# Reshaping a nanobody against SecA

A tyrosine on one of the target's strands sits between the nanobody's CDR1 and CDR3 loops, touching both. The target is a sequence from Bacillales SecA, a subunit of the preprotein translocase. Every structure and binding effect here is computed, and none is measured.

Target sequence: MFVVYFLENKNLLLSQFLRNVPALNEELKIKGRKGKVSSVNHIDEKIVHVQVILEEVKKHNLIVDNSKKKKRK

Starting nanobody: EVQLVESGGGVVQPGRSLRLSCAASGFSLSSYPMHWVRQAPGKGLEWIGNILSGGDRLYNPSLKSLVTISRDDSTNTLYLQMNSLRAEDTAIYYCARYNVDKARFDYWGKGTLVTVSS

Predicted structure:
């Protein structure tokens, strides 16, 4: 059993006590936000840090900087 | 200087309740995840639970119905409430501060002994 700390960059989102640690690229939902595991770091026998990339709400301000516009609608 | 001092241990009868305290100094409890762990005689460390800086709590499922972690930010004190104590709850109880940025427990208390004996 592991205490898994879910992080968005340096922001601690929550922790869970899990037998099976989430895998790299696994899709998940944290506090209503969809996301994907971007890294898994076993700190010790008990603690695991899992970095996630969470989906952002589409921005109000339409992007005028085309370098930021990916192939999203 | 960061310090953690546990108190409230002692000898209690089976079936009773006990509240342990962890007085923190040198930092705010609301800024770090805090953990309770215990070590029974001759055994390794057993994780009890944590409380995150935002107040979310997580417990070892084997203990979830028996323990409650709380925090009083005005006195900078962490608590462990234990109910329906049994002989197997005899242990040294520690509070520990987790540093997410350093990815380690950076401060531990010296522990408080709880003995459950009839």
């Amino acid at each position: 059993m592991f205490v898994v700390y879910f992080l968005e960059n340096k922001n601690l989102l929550l922790s869970q006590f899990l037998r099976n640690v989430p895998a790299l690229n696994e899709e998940l939902k944290i506090k209503g936000r969809k996301g994907k595991v971007s890294s898994v770091n076993h700190i010790d026998e008990k603690i695991v840090h899992v970095q996630v990339i969470l989906e952002e709400v589409k921005k109000h301000n339409l992007i005028v900087d085309n370098s930021k516009k990916k192939k999203r609608k | 200087e960061v310090q953690l001092v546990e108190s409230g241990g002692g000898v209690v009868q089976p079936g009773r309740s006990l509240r342990l305290s962890c007085a923190a100094s040198g930092f705010s409890l609301s800024s770090y995840p805090m953990h309770w762990v215990r070590q029974a005689p001759g055994k390794g460390l057993e994780w009890i639970g944590n409380i995150l800086s935002g107040g979310d709590r997580l417990y070892n499922p084997s203990l979830k119905s028996l323990v409650t972690i709380s925090r009083d930010d005005s006195t900078n004190t962490l608590y462990l409430q234990m109910n329906s104590l049994r002989a197997e709850d005899t242990a040294i109880y520690y509070c520990a501060r987790y540093n997410v940025d350093k990815a380690r427990f950076d401060y531990w208390g010296k522990g408080t002994l709880v003995t459950v004996s009839s």

Numbering runs sequentially along each chain, not by an antibody scheme, and that tyrosine is target Tyr5. Every substitution is in the binder. Each trial modifies the best design so far, called the incumbent, and carries forward only if it improves on it.

## 1. Pro33 to Asp and Val100 to Ile

Pro33 in CDR1 rests against target Tyr5, while Val100 in CDR3 touches target Tyr5 and Leu7. Are Pro33 to Asp and Val100 to Ile together expected to increase affinity?

Result: No; a decrease is expected. The variant has no reliable modelled position on the target, and this trial cannot separate the substitutions.

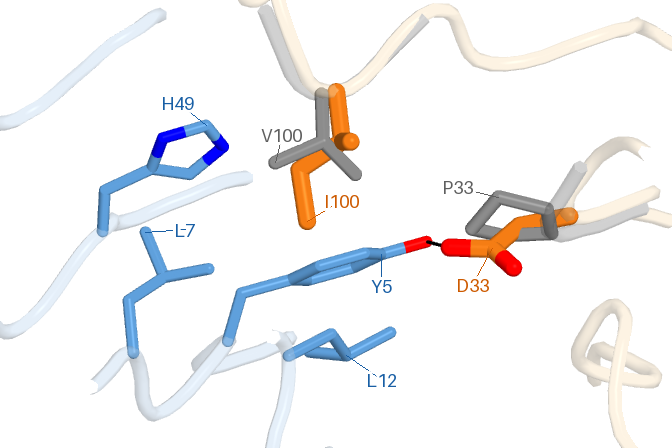
Pro33 to Asp and Val100 to Ile, with old side chains gray, new ones orange, and target Tyr5, Leu7, Leu12 and His49 blue. The close-ups each come from a single predicted structure, whose polar contacts are dashed; the text goes by what most predictions agree on, which may be fewer bonds.

## 2. Tyr98 to Asn

Tyr98 in CDR3 lies against target Tyr5, Ile47 and His49, and hydrogen-bonds to that histidine. Would the Tyr98 to Asn variant bind more weakly than the incumbent, or more strongly?

Result: Far more weakly, the prediction says. No dependable complex emerges. Asn can hydrogen-bond but probably lacks the ring's reach and surface.

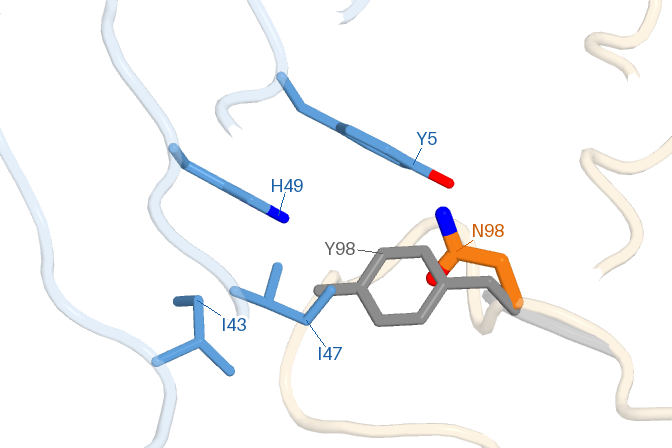
Tyr98 to Asn, overlaid on the incumbent's pose, with target Tyr5, Ile47 and His49.

## 3. Tyr98 to Val

Does Tyr98 to Val, replacing the ring beside target Ile47, give better predicted affinity?

Result: No, much poorer predicted affinity. The binder's placement is uncertain, but a short hydrophobic branch presumably replaces neither the ring nor its hydrogen bond.

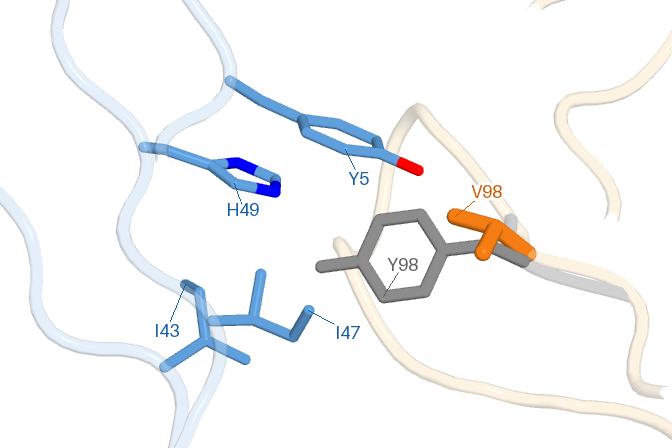
Tyr98 to Val, overlaid on the incumbent's pose, with target Tyr5, Ile47 and His49.

## 4. Tyr98 to Met

Is Tyr98 to Met, in the same spot against target Tyr5, Ile47 and His49, expected to increase affinity?

Result: No; a large decrease is expected. The contacts are unresolved. Met is longer than Val, yet a flexible chain seems a poor substitute for a flat ring with a polar tip.

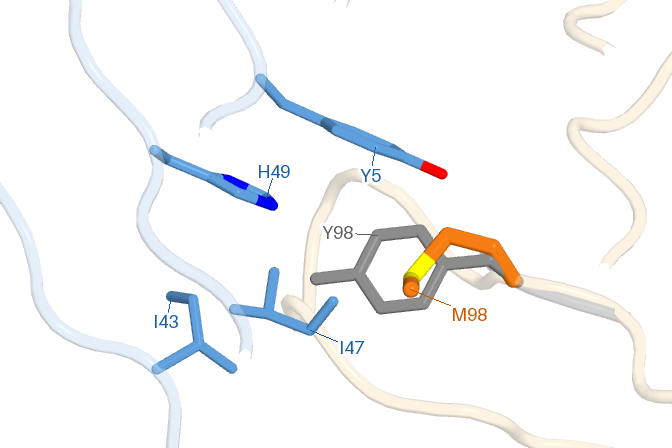
Tyr98 to Met, overlaid on the incumbent's pose, with target Tyr5, Ile47 and His49.

## 5. Leu52 to Phe

Leu52 in CDR2 nestles against target strand residues Leu12, Leu14 and Ser15. Would Leu52 to Phe weaken or strengthen binding?

Result: Much weaker binding is predicted. No trustworthy arrangement appears. Phe is still hydrophobic, so its bulk and shape may be the problem.

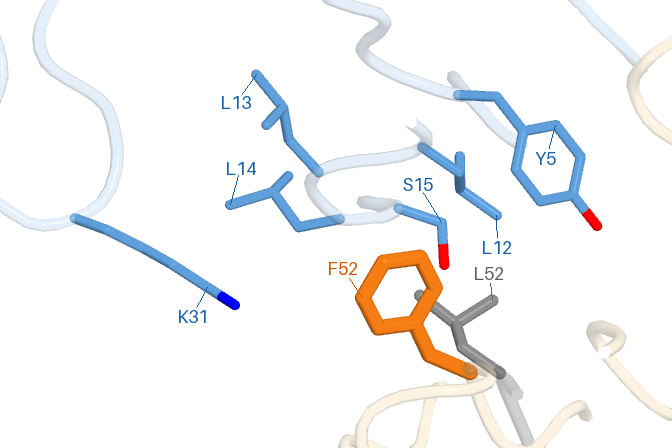
Leu52 to Phe beside target Leu12, Leu14 and Ser15.

## 6. Pro33 to Asp

Pro33 touches the target's Tyr5. Does Pro33 to Asp alone give better predicted affinity?

Result: No, poorer predicted affinity. The geometry is uncertain, but a charge probably suits the aromatic surface less than proline's nonpolar ring does. This substitution could account for trial 1 by itself.

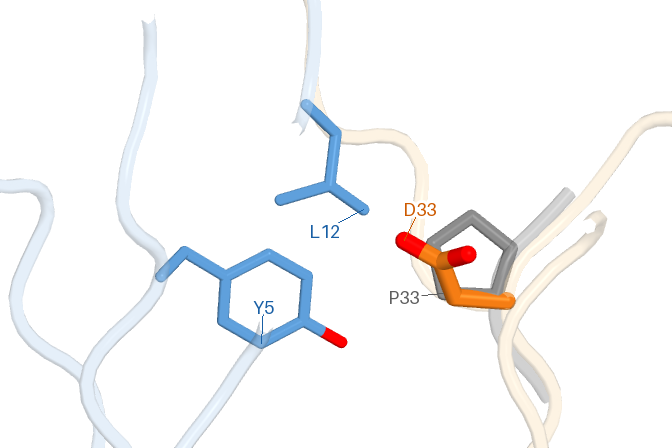
Pro33 to Asp beside target Tyr5 and Leu12.

## 7. Leu52 to Ser

Is Leu52 to Ser, which shrinks the side chain facing target Leu12 and Leu14, expected to increase affinity?

Result: No; a steep drop is expected. The binder cannot be placed reliably. Small, polar Ser likely leaves those leucines without a hydrophobic partner.

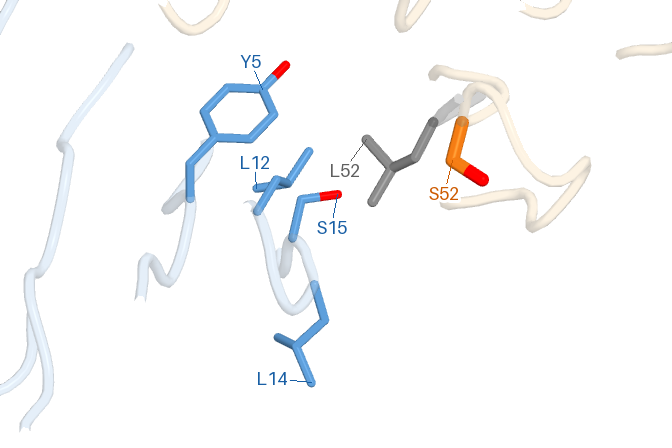
Leu52 to Ser beside target Leu12, Leu14 and Ser15.

## 8. Leu58 to Ile and Tyr98 to Arg

Leu58 in CDR2 lies along target Ser15, Gln16 and Phe17, and Tyr98 meets target Tyr5, Ile47 and His49. Would Leu58 to Ile with Tyr98 to Arg make binding weaker or stronger?

Result: Far weaker, by prediction. No clear interface emerges. Earlier trials make the loss of Tyr98 the likelier cause, though neither substitution is isolated.

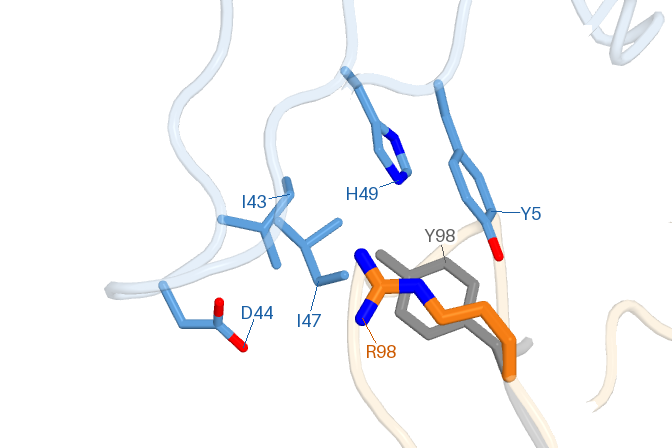
Tyr98 to Arg, overlaid on the incumbent's pose, with target Tyr5, Asp44, Ile47 and His49.

## 9. Tyr98 to Phe

Tyr98 both touches and hydrogen-bonds to target His49. Does Tyr98 to Phe, which removes only the hydroxyl, give better predicted affinity?

Result: No, much poorer predicted affinity. Even with the ring kept, the complex is uncertain. The hydroxyl appears important, plausibly through its bond to the histidine.

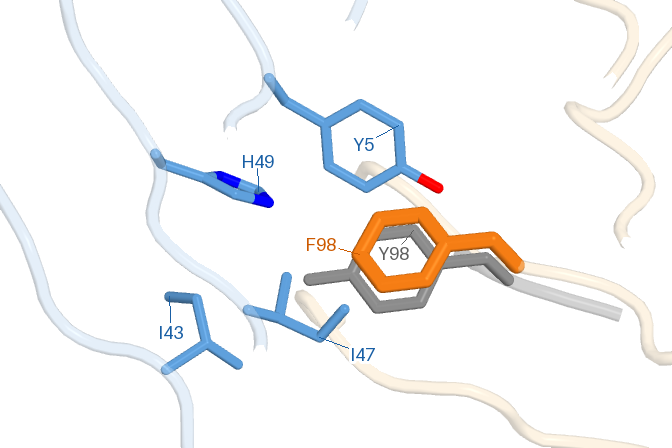
Tyr98 to Phe beside target Tyr5, Ile47 and His49.

## 10. His35 to Met

His35 in CDR1 leans on target Tyr5 and hydrogen-bonds to it. Is His35 to Met expected to increase affinity?

Result: No; a large decrease is expected. The new contacts cannot be trusted, but Met probably fails to replace histidine as the tyrosine's polar partner.

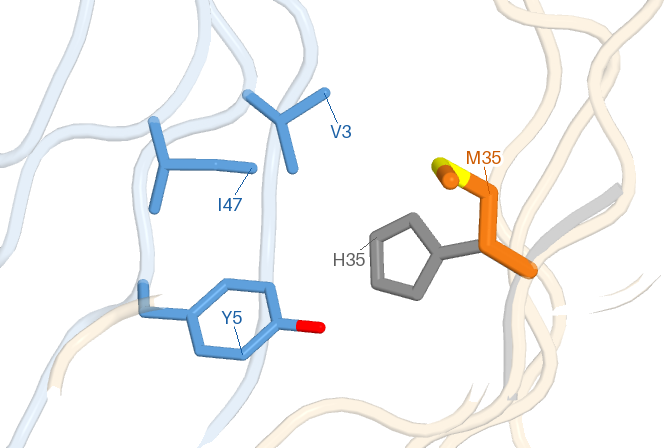
His35 to Met, overlaid on the incumbent's pose, with target Val3, Tyr5 and Ile47.

## 11. Leu52 to Ile

Leu52 to Ile moves a branch in the side chain against target Leu12, Leu14 and Ser15. Would binding be weaker or stronger?

Result: Probably neither; it is predicted to be roughly equal, so Leu52 stays. Ile keeps both target leucines but loses Ser15. Elsewhere, binder Asn50 gains a hydrogen bond to target Tyr5, while binder His35 stops packing against it. A leucine-sized aliphatic group seems to be what this patch accepts.

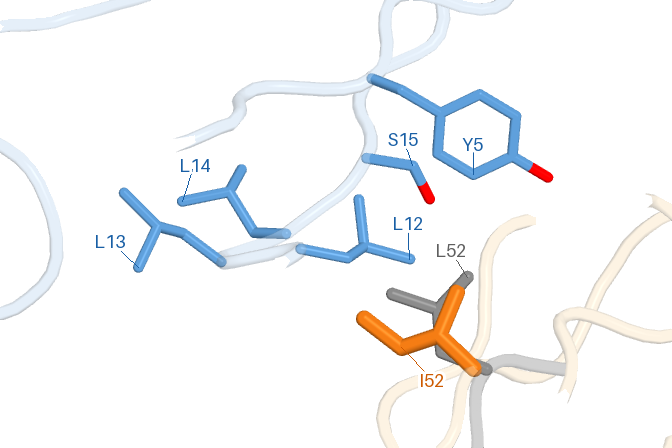
Leu52 to Ile beside target Tyr5, Leu12, Leu14 and Ser15.

## 12. Leu52 to Thr

Does Leu52 to Thr, facing the same target leucines, give better predicted affinity?

Result: No, far poorer predicted affinity. No convincing complex forms in the model. Thr branches like Ile but is smaller and polar, suggesting that hydrophobic volume matters more than branching.

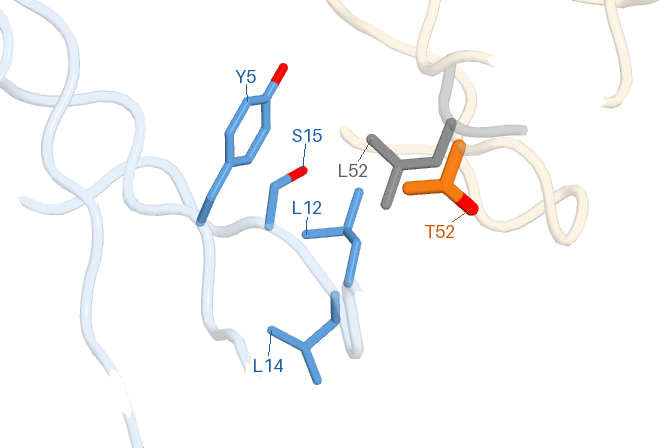
Leu52 to Thr beside target Leu12, Leu14 and Ser15.

## 13. Gly54 to Ser

Gly54 in CDR2 makes no lasting contact with the target. Is Gly54 to Ser expected to increase affinity?

Result: Yes, an increase is expected, and this variant becomes the incumbent. Ser54 has no consistent target partner either, and binder Leu52 loses touch with target Ser15. The contacts do not explain the gain, though Ser might steady the loop.

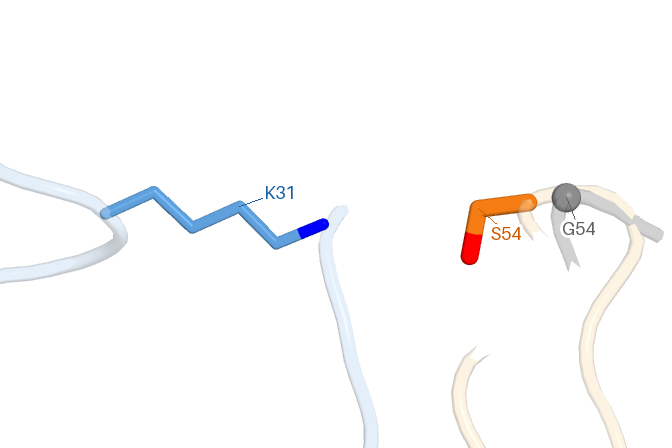
Gly54 to Ser, shown with target Lys31.

## 14. Asn50 to Ile and Val100 to Leu

Asn50 in CDR2 hydrogen-bonds to target Ser15, and Val100 touches target Tyr5 and Leu7. Would Asn50 to Ile with Val100 to Leu make binding weaker or stronger?

Result: Stronger, by prediction, and both carry forward. Ile50 trades the hydrogen bond for contact with target Val3. Leu100 keeps target Tyr5 and reaches Leu12 instead of Leu7, while binder Leu52 loses target Leu14. Better hydrophobic coverage may explain the gain, but neither substitution can be credited alone.

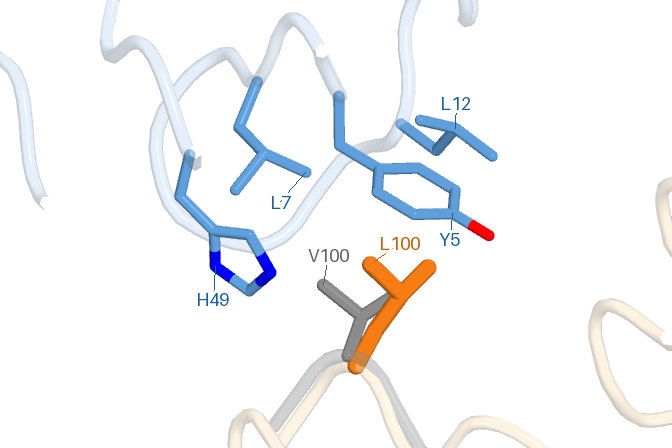
Val100 to Leu beside target Tyr5, Leu7 and Leu12.

## 15. Pro33 to Asp and Arg57 to Lys

Pro33 rests on target Tyr5, whereas Arg57 in CDR2 has no regular target contact. Does Pro33 to Asp with Arg57 to Lys give better predicted affinity?

Result: No, much poorer predicted affinity. The binder's position is unresolved. Asp33 is suspect after trial 6, but the larger drop could reflect Lys57 or the changed incumbent.

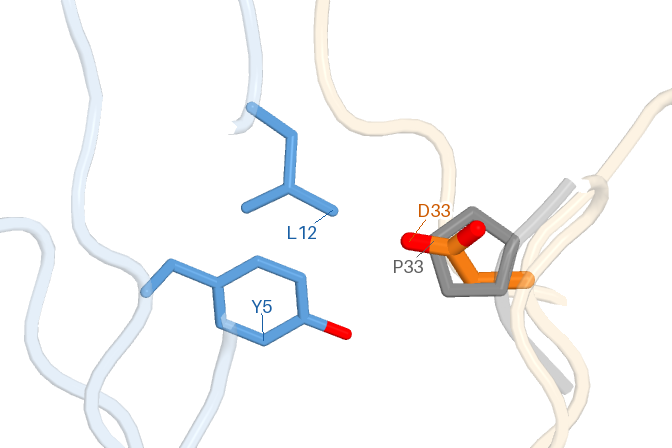
Pro33 to Asp, shown with target Tyr5 and Leu12.

## 16. Leu58 to Val

Leu58 runs alongside target Ser15, Gln16 and Phe17. Is Leu58 to Val expected to increase affinity?

Result: Yes, an increase is expected, and Val58 joins the incumbent. It touches the same residues, so the contacts offer no explanation. Perhaps the shorter, less flexible side chain fits more easily.

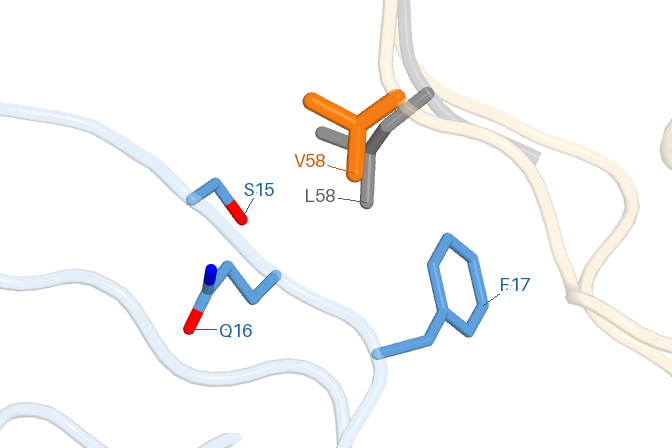
Leu58 to Val beside target Ser15, Gln16 and Phe17.

## 17. Leu52 to Ser

Leu52 still touches target Leu12 in the reshaped CDR2. Would Leu52 to Ser now weaken or strengthen binding?

Result: Much weaker binding is predicted, as in trial 7. Again there is no reliable complex, and the neighbouring substitutions apparently cannot compensate for the lost hydrophobic side chain.

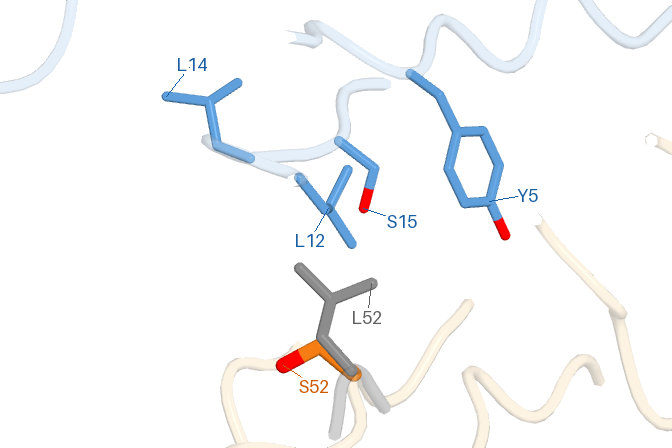
Leu52 to Ser, shown with target Leu12, Leu14 and Ser15.

## 18. His35 to Tyr and Asp56 to Tyr

His35 hydrogen-bonds to target Tyr5, and Asp56 in CDR2 forms a salt bridge with target Lys31. Does His35 to Tyr with Asp56 to Tyr give better predicted affinity?

Result: No, far poorer predicted affinity. The interface is uncertain. Crowding at position 35, the lost charge pair, or both could be responsible.

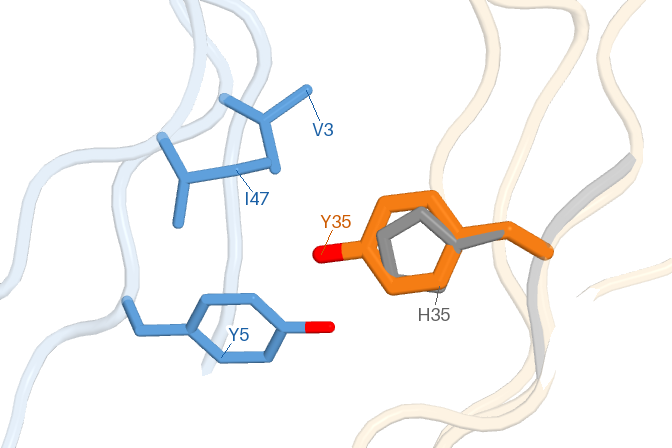
His35 to Tyr, overlaid on the incumbent's pose, with target Val3, Tyr5 and Ile47.

## What this target wants from a binder

The best design comes from trial 16 and carries Asn50 to Ile, Gly54 to Ser, Leu58 to Val and Val100 to Leu. It is predicted to bind far better than the start. Its interface is modelled with confidence, and there binder Leu52 again touches target Leu12, Leu14 and Ser15.

Final sequence: EVQLVESGGGVVQPGRSLRLSCAASGFSLSSYPMHWVRQAPGKGLEWIGIILSSGDRVYNPSLKSLVTISRDDSTNTLYLQMNSLRAEDTAIYYCARYNLDKARFDYWGKGTLVTVSS

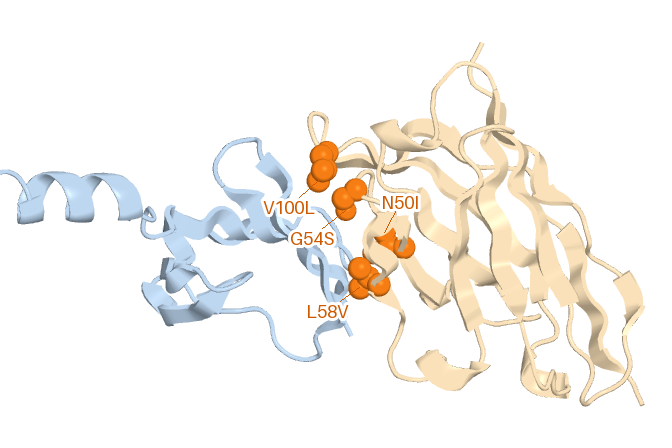
The final complex, with the target pale blue, the binder pale orange and the substituted side chains as orange spheres.

The predictions favor surrounding target Tyr5 with binder Pro33, His35 and Tyr98. His35 supplies a hydrogen bond, and Tyr98 seems to need its hydroxyl, probably for target His49. At binder position 52, they favor Leu or Ile against the target's leucines.

They also favor Ile50 and Leu100 as a hydrophobic pair, Ser at 54, and compact Val at 58. Binder Trp47 and Pro61 touch target Phe17, and binder Asp56 pairs with target Lys31, though none of these is tested alone.

The predictions argue against Asp at 33, Met at 35, a small polar residue or Phe at 52, and every replacement tried for Tyr98, even Phe.